# Shaping a minibinder for a glutaredoxin domain

The target is a glutaredoxin domain-containing protein from the Terrabacteria group.

Target sequence: MRKKWPEIIMYSRPLCSDCIRSKNFLENNHIPFKEINILENPSAKKDMKKINNGRESVPTIIINNNTVVIEPTNYELMAGITKELKITEQNN

Starting minibinder, 94 residues: QLSLFDQLAIALTEMAKKIKKYVEDGKLSEAVKQELRDEHKRELRAAYERLKAKNDSAALRREFENLLEVSSIFLDFMLERGAEEQEERERRRQ

The two are predicted to dock like this:
């Protein structure tokens, strides 16, 4: 069975330093992710706001459609990913 | 100056490069994977000991323990993905 990174979706916008920080962490560690620019996608912005209790906080990162980290430090992002890696191993 | 996590983040980036090189060369053996795990633990502990020598605290110790646990799981995953990629590359060459 191939080891796969959890699915990562990052809601972001341009000129967001916290977004750049999280993106750099993922890229430097070769972790694939889908980035959704909320300025270019009003329906995605609405979806993100449901996750954030009406707030527009970016980045908002969803891991395996389960774990959500909002404006994370790189530690919180790494820990969220690791949580999902542990869940996947337990279910196998 | 650099926090324990900042040092860890640098080390993980360098480890990712190392793993990629071993995979490309077909040299990511079980022995190499274990040496890389041991190297990681030594490097993170060394970084922790240097910061502890400047300002020891329970908060720093807890940070080290948490980072070691999380980063070791992270590294294990990277190593096993690397091993699978190496096997795929070898099959395609045959």
């Amino acid at each position: 069975m191939r080891k796969k990174w959890p699915e990562i979706i990052m809601y972001s916008r341009p000129l967001c330093s916290d977004c750049i920080r999280s993106k750099n962490f993922l890229e430097n560690n070769h972790i694939p992710f889908k980035e959704i620019n909320i300025l270019e996608n009003p329906s995605a912005k609405k979806d993100m706001k449901k996750i954030n209790n009406g707030r527009e906080s970016v980045p908002t990162i969803i891991i395996n459609n389960n774990t959500v980290v909002i404006e994370p430090t790189n530690y919180e992002l790494m820990a969220g990913i690791t949580k999902e890696l542990k869940i996947t191993e337990q279910n196998n | 100056q650099l926090s324990l996590f900042d040092q860890l983040a640098i080390a993980l980036t360098e480890m990712a490069k190392k793993i990629k090189k071993y995979v490309e060369d077909g040299k990511l053996s079980e022995a190499v994977k274990q040496e890389l795990r041991d190297e990681h633990k030594r490097e993170l502990r060394a970084a922790y000991e240097r910061l502890k020598a400047k300002n020891d605290s329970a908060a720093l110790r807890r940070e080290f323990e948490n980072l070691l646990e999380v980063s070791s799981i992270f590294l294990d995953f990277m190593l096993e993905r690397g091993a699978e990629e190496q096997e795929e590359r070898e099959r395609r060459r045959q």

The site on the target includes the N-terminal loop from M1 to W5, a patch between F25 and I31, and a helical face running from N74 to E89. The binder meets it with helices 1 and 3. All structures and binding effects described here are computed, not measured. Each mutant is made from the best design so far and compared with it, and substitutions always refer to the binder.

## 1. What does E80→W/R81→E do?

In binder helix 3, E80 rests against target K3, while R81 touches target K3 and W5 and hydrogen-bonds to the K3 backbone. The pair is predicted to impair binding severely. The binder can no longer be placed reliably on the target. Losing the arginine's contacts may contribute, but the two effects cannot be separated.

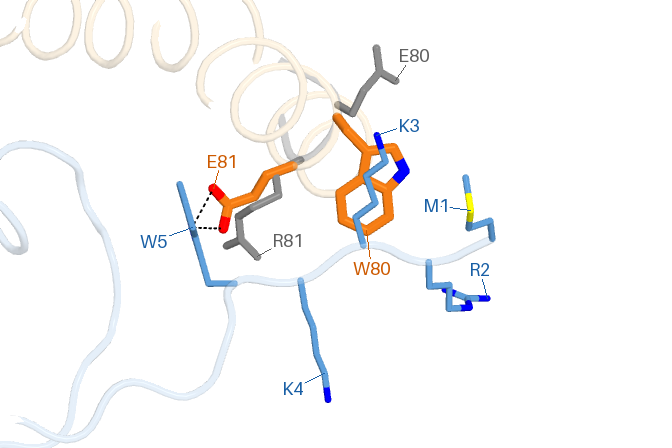
E80→W/R81→E beside target M1 to W5, with old side chains gray, new ones orange and target residues blue. Only one of the repeated predictions is pictured each time, with dashes for its possible hydrogen bonds; a bond that most other predictions lack is treated as absent in the text.

## 2. How does E84→M fare?

Farther along helix 3, E84 lies against target M1, R2 and K3 and hydrogen-bonds to the K3 backbone. This mutant ranks lower. Methionine touches only K3 and forms no hydrogen bond, suggesting that this positively charged loop prefers a polar, acidic partner.

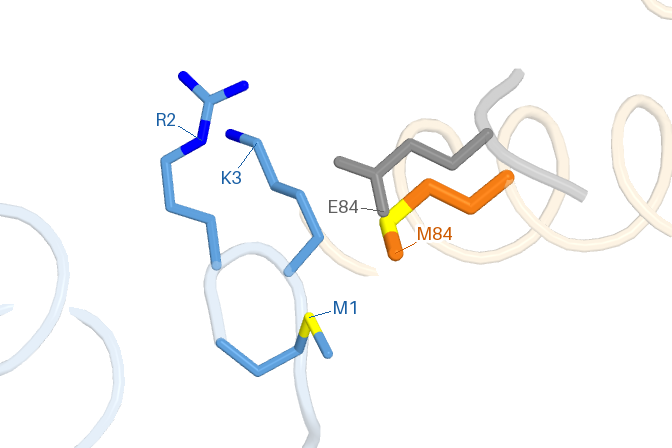
E84→M with target M1, R2 and K3.

## 3. What follows from R81→F?

An aromatic ring replaces the arginine that touches target W5 and bonds to the target K3 backbone. Binding is predicted to weaken. Phenylalanine reaches target K3, K4, W5 and L85, but the wider packing apparently cannot repay the lost hydrogen bond.

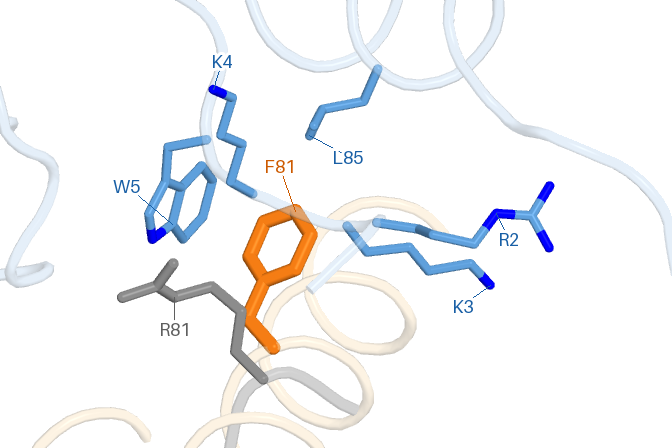
R81→F with target R2 to W5 and L85.

## 4. What is the effect of I73→Y?

Binder I73, in helix 3, sits against T82 and K86 on the target helix. The substitution is predicted to improve binding and is carried forward. Tyrosine keeps both contacts and adds target L85, probably covering more nonpolar surface with its ring.

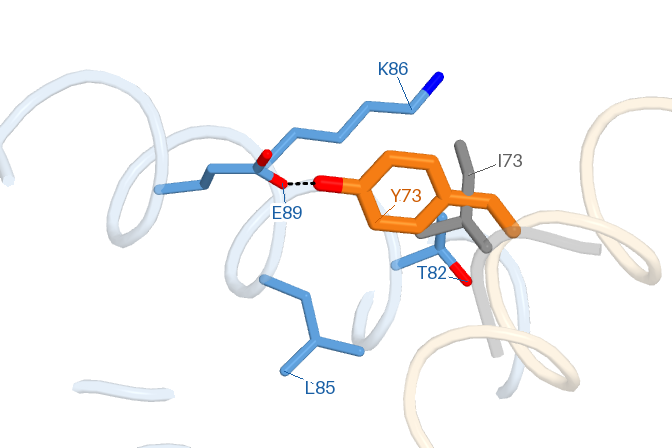
I73→Y with target T82, L85, K86 and E89.

## 5. How does L12→H/E84→F compare?

L12, in binder helix 1, grazes target N29 and M78. Binder E84 now hydrogen-bonds to the backbone of both target R2 and K3. The mutant ranks far lower. Histidine makes equally faint contact, while phenylalanine touches target M1 and R2 without either bond. Binder R81 also ends up near the like charge of target R2. Disruption at the loop is a plausible cause, though histidine may share the blame.

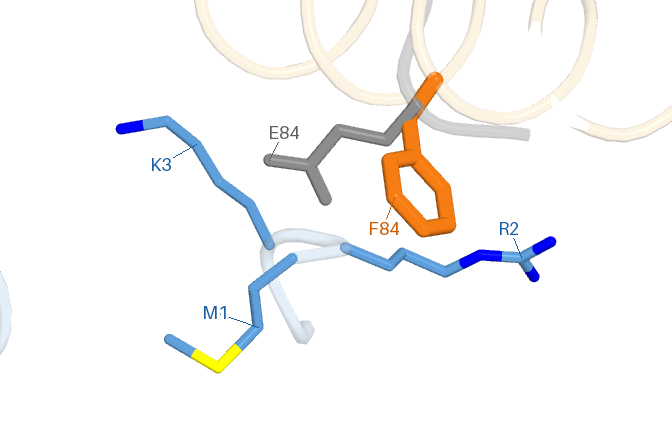
E84→F with target M1, R2 and K3.

## 6. What happens with Y73→R?

The binder's tyrosine spans target T82, L85 and K86. Arginine is predicted to destabilize the complex greatly. It retains T82 and K86 but loses L85, and placing a positive charge beside that lysine probably adds to the cost.

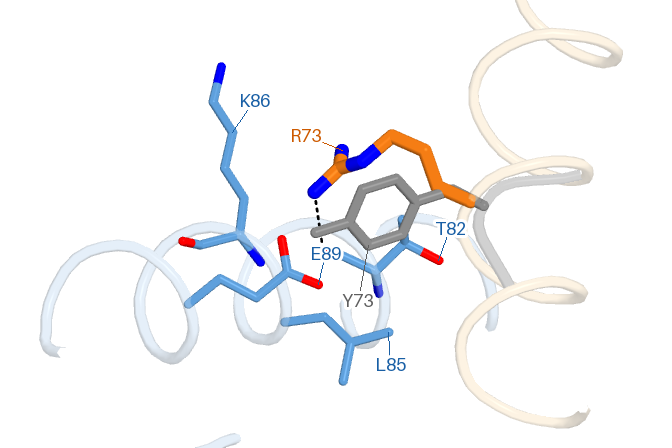
Y73→R with target T82, L85, K86 and E89.

## 7. What does E84→M do with binder Y73 present?

Here the glutamate touches target M1, R2 and K3, bonding to the backbone of the latter two. Methionine is predicted to diminish binding sharply. It still meets M1 and K3 but makes neither bond. The penalty may exceed that of mutant 2 because there is more hydrogen bonding to lose.

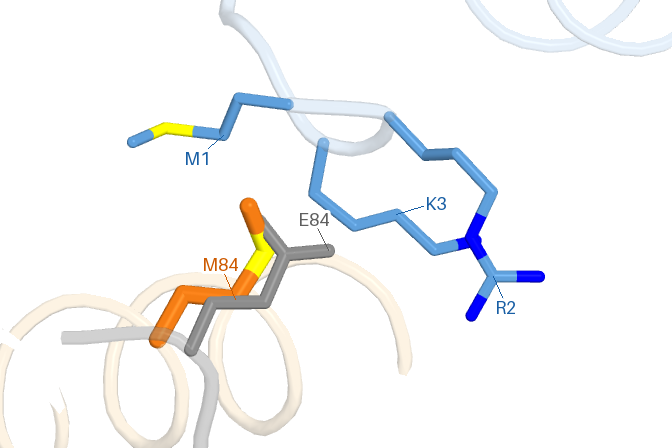
E84→M beside target M1 to K3.

## 8. How does V70→Y fare?

V70, in binder helix 3, nestles against target M78 and T82. The substitution is predicted to impair binding. Tyrosine contacts target Y75, A79 and T82 but leaves target M78, suggesting that the ring is too large for valine's place.

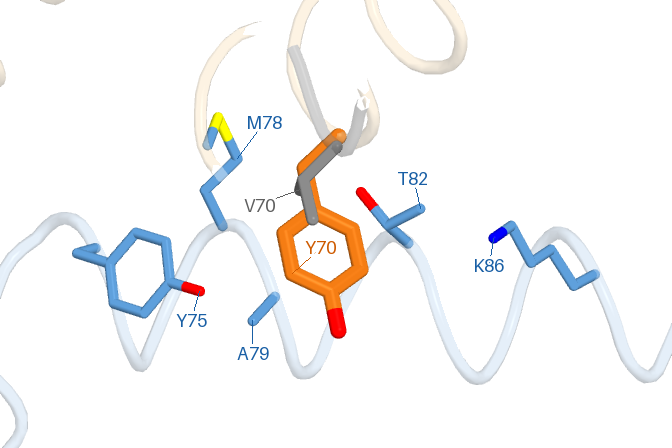
V70→Y with target Y75, M78, A79, T82 and K86.

## 9. What comes of L67→V?

L67, also in binder helix 3, leans on target Y75. Valine is predicted to strengthen binding and is kept. It preserves that contact, while binder V70 gains target Y75, binder L12 gains target F25, and binder F5 loses target N74. The shorter side chain may let the helices settle more favorably.

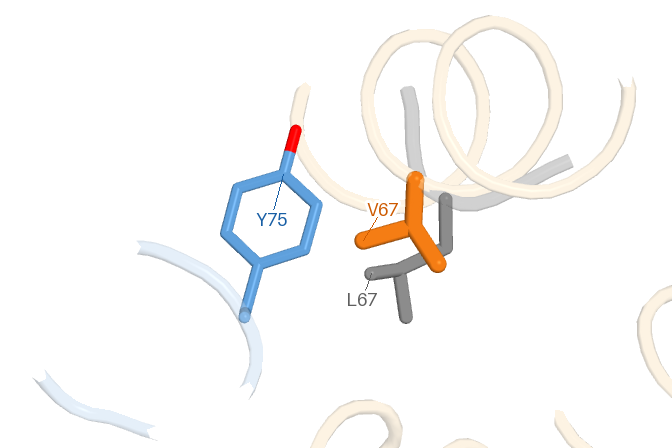
L67→V with target Y75.

## 10. What is the effect of R81→A?

Binder R81 touches target M1, K3 and W5 and still bonds to the K3 backbone. Predicted binding is much weaker with alanine. It only brushes K3, and binder E84 loses its contact with target M1 and its bond to target R2. Arginine thus seems both to hold the loop and to support its neighbor's grip.

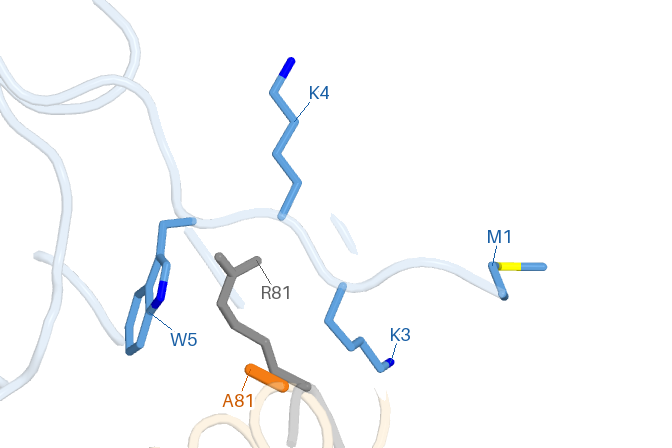
R81→A with target M1, K3, K4 and W5.

## 11. How does L12→I compare?

In the best design so far, binder L12 contacts target F25. Its isomer isoleucine ranks higher and is carried forward. It meets target M78 instead, while binder T13 gains a hydrogen bond to target N29 and binder A16 settles against that same asparagine. Binder V70 and S71 lose target M78, and binder F74 loses target F25, but better seating of helix 1 may outweigh this.

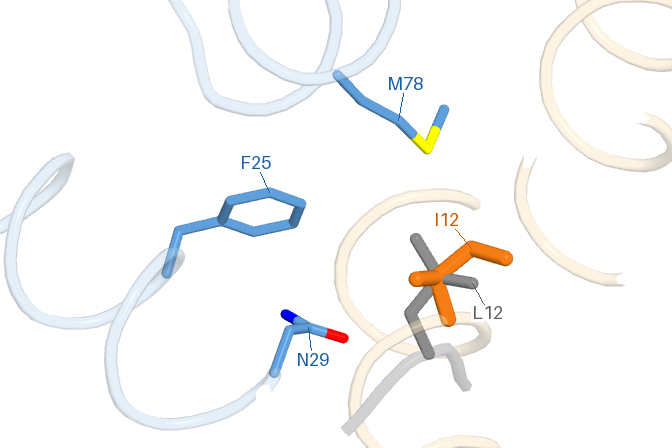
L12→I with target F25, N29 and M78.

## 12. What does A16→S do?

A16, in binder helix 1, lies against target N29. Predicted binding is essentially unchanged, and alanine stays. Serine keeps the contact and adds a hydrogen bond to N29, which perhaps only offsets the cost of taking its hydroxyl out of water.

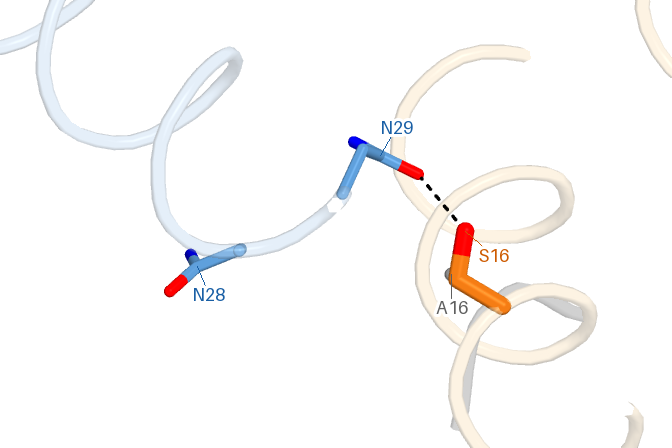
A16→S with target N28 and N29.

## 13. What follows from Y73→T/M78→Q?

Binder Y73 covers target T82, L85 and K86, and the binder's own M78, in helix 3, touches target W5. The mutant ranks about the same and is not kept. Threonine loses L85, glutamine keeps W5 and hydrogen-bonds to target N29, and binder V70 regains target M78. Gains and losses may cancel, though neither substitution is tested alone.

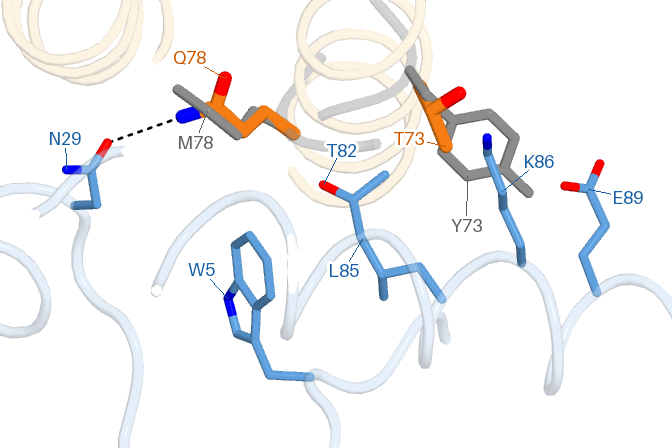
Y73→T/M78→Q with target W5, N29, T82, L85, K86 and E89.

## 14. How does R81→F/E84→R fare?

Both original residues lie along the target's N-terminal loop and hydrogen-bond to its backbone. Together, the substitutions are predicted to destabilize the complex. Phenylalanine touches target K3, K4 and W5 without a bond, and the new arginine retains only the bond to K3. Binder K20 gains target H30, apparently too little to make up for a looser hold on the loop.

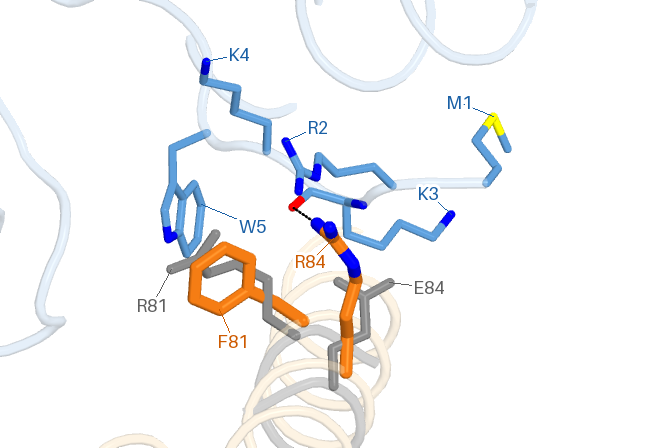
R81→F/E84→R with target M1 to W5.

## 15. What happens with F5→K/I12→M?

In binder helix 1, F5 rests on target Y75 and I12 on target M78. This pair is predicted to weaken binding greatly. Neither new residue keeps a consistent contact, binder L8 and T13 lose packing, and binder E39, H40 and E43 meet the target helix instead. The binder appears to shift, perhaps because helix 1 has lost nonpolar anchoring.

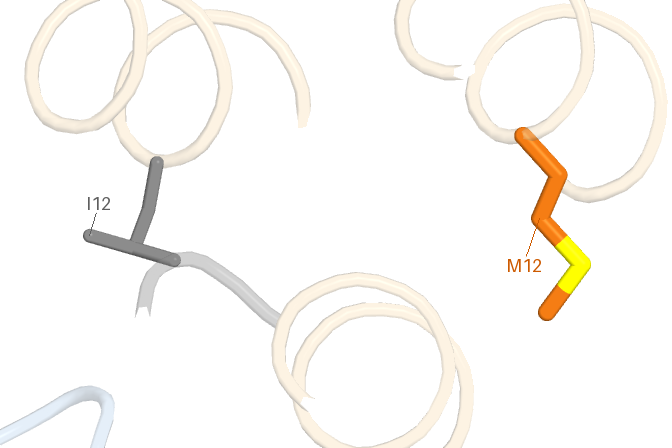
I12→M with the old binder overlaid on the new pose and no target residue near enough to draw.

## 16. What comes of N66→R?

N66, in binder helix 3, only skims target Y75. The substitution leaves predicted binding about level and is not adopted. Arginine hardly engages Y75 either, so its length and charge seem to find no use.

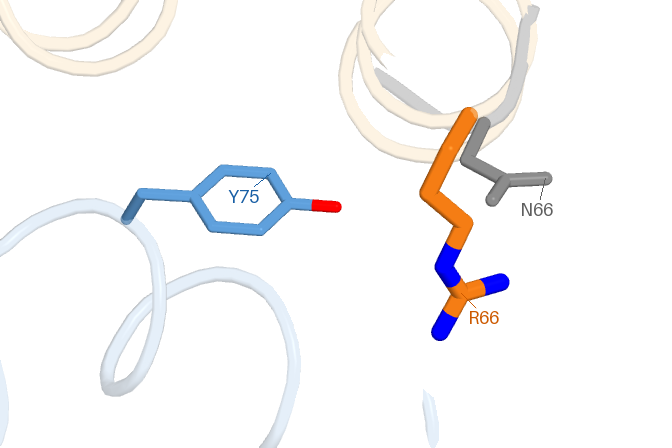
N66→R with target Y75.

## 17. What does L8→A/N66→E do?

L8, in binder helix 1, contacts target Y75 and M78, while binder N66 sits at the fringe of Y75. The pair is predicted to boost binding, and both are kept. Glutamate hydrogen-bonds to target Y75, alanine nearly withdraws from the interface, and binder A9 gains target N74. The new bond, the reduced bulk or both could be responsible.

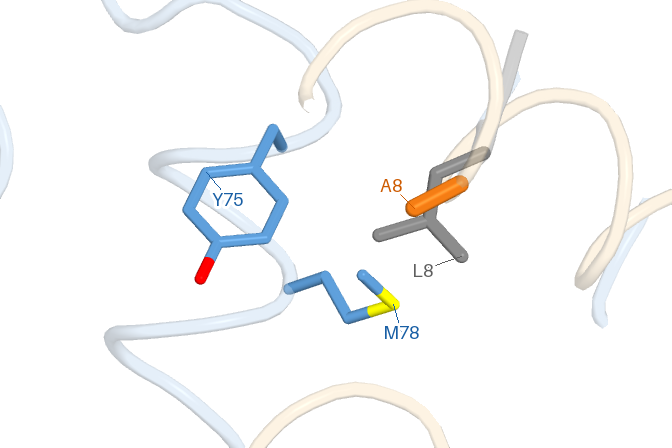
L8→A with target Y75 and M78.

## 18. How does F77→L compare?

F77, in binder helix 3, bridges target K3, K4, W5 and L85. Leucine ranks lower. It reaches the same residues, and neighboring contacts are both gained and lost, so contacts alone do not explain the result. A flat aromatic ring may simply fill this space better.

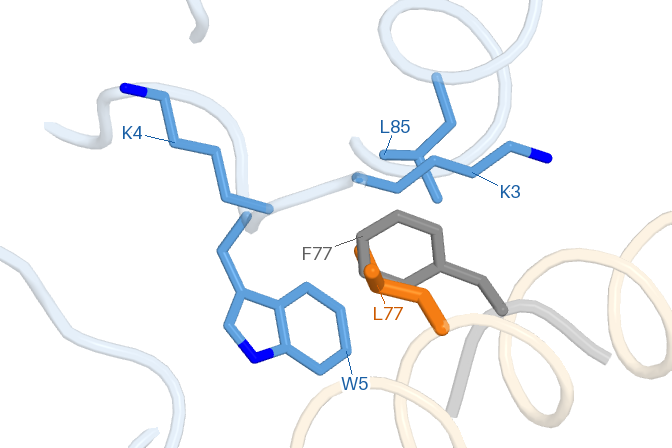
F77→L with target K3, K4, W5 and L85.

## The best design and what the target favors

Mutant 17 is the best overall. It carries L8→A/L12→I/N66→E/L67→V/I73→Y, ranks far higher than the start and has a confidently predicted interface.

Its sequence: QLSLFDQAAIAITEMAKKIKKYVEDGKLSEAVKQELRDEHKRELRAAYERLKAKNDSAALRREFEEVLEVSSYFLDFMLERGAEEQEERERRRQ

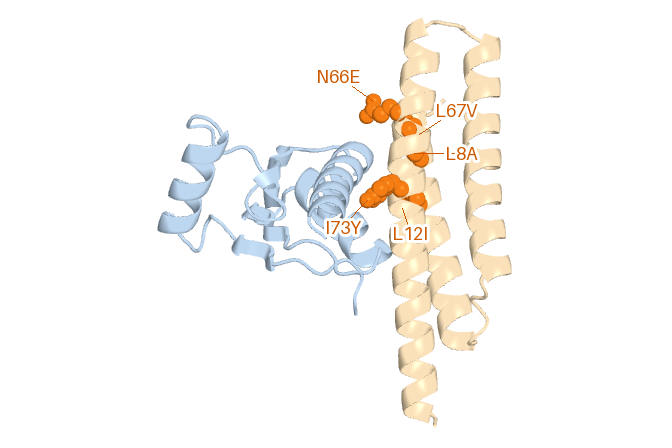
The whole final complex, with the target pale blue, the binder pale orange and side chains that differ from the start as orange spheres.

At the target's N-terminal loop, the predictions favor binder R81 and E84, long polar side chains that hydrogen-bond to the backbone. Beside them, aromatic F77 is preferred to leucine, and binder F74, never varied, lies against target W5, M78 and I81.

Along the target helix, they favor compact valines at binder positions 67 and 70 and tyrosine at 73, although threonine there does about as well when paired with glutamine at 78. In helix 1, the favored arrangement sets binder F5 against target Y75 and binder I12 against target M78. Binder A8 is favored together with E66, which bonds to target Y75.

The predictions argue against trading the loop's hydrogen bonds for nonpolar packing, putting a bulky ring at binder position 70, or placing a positive charge at 73, beside target K86. An added contact alone does not guarantee stronger predicted binding.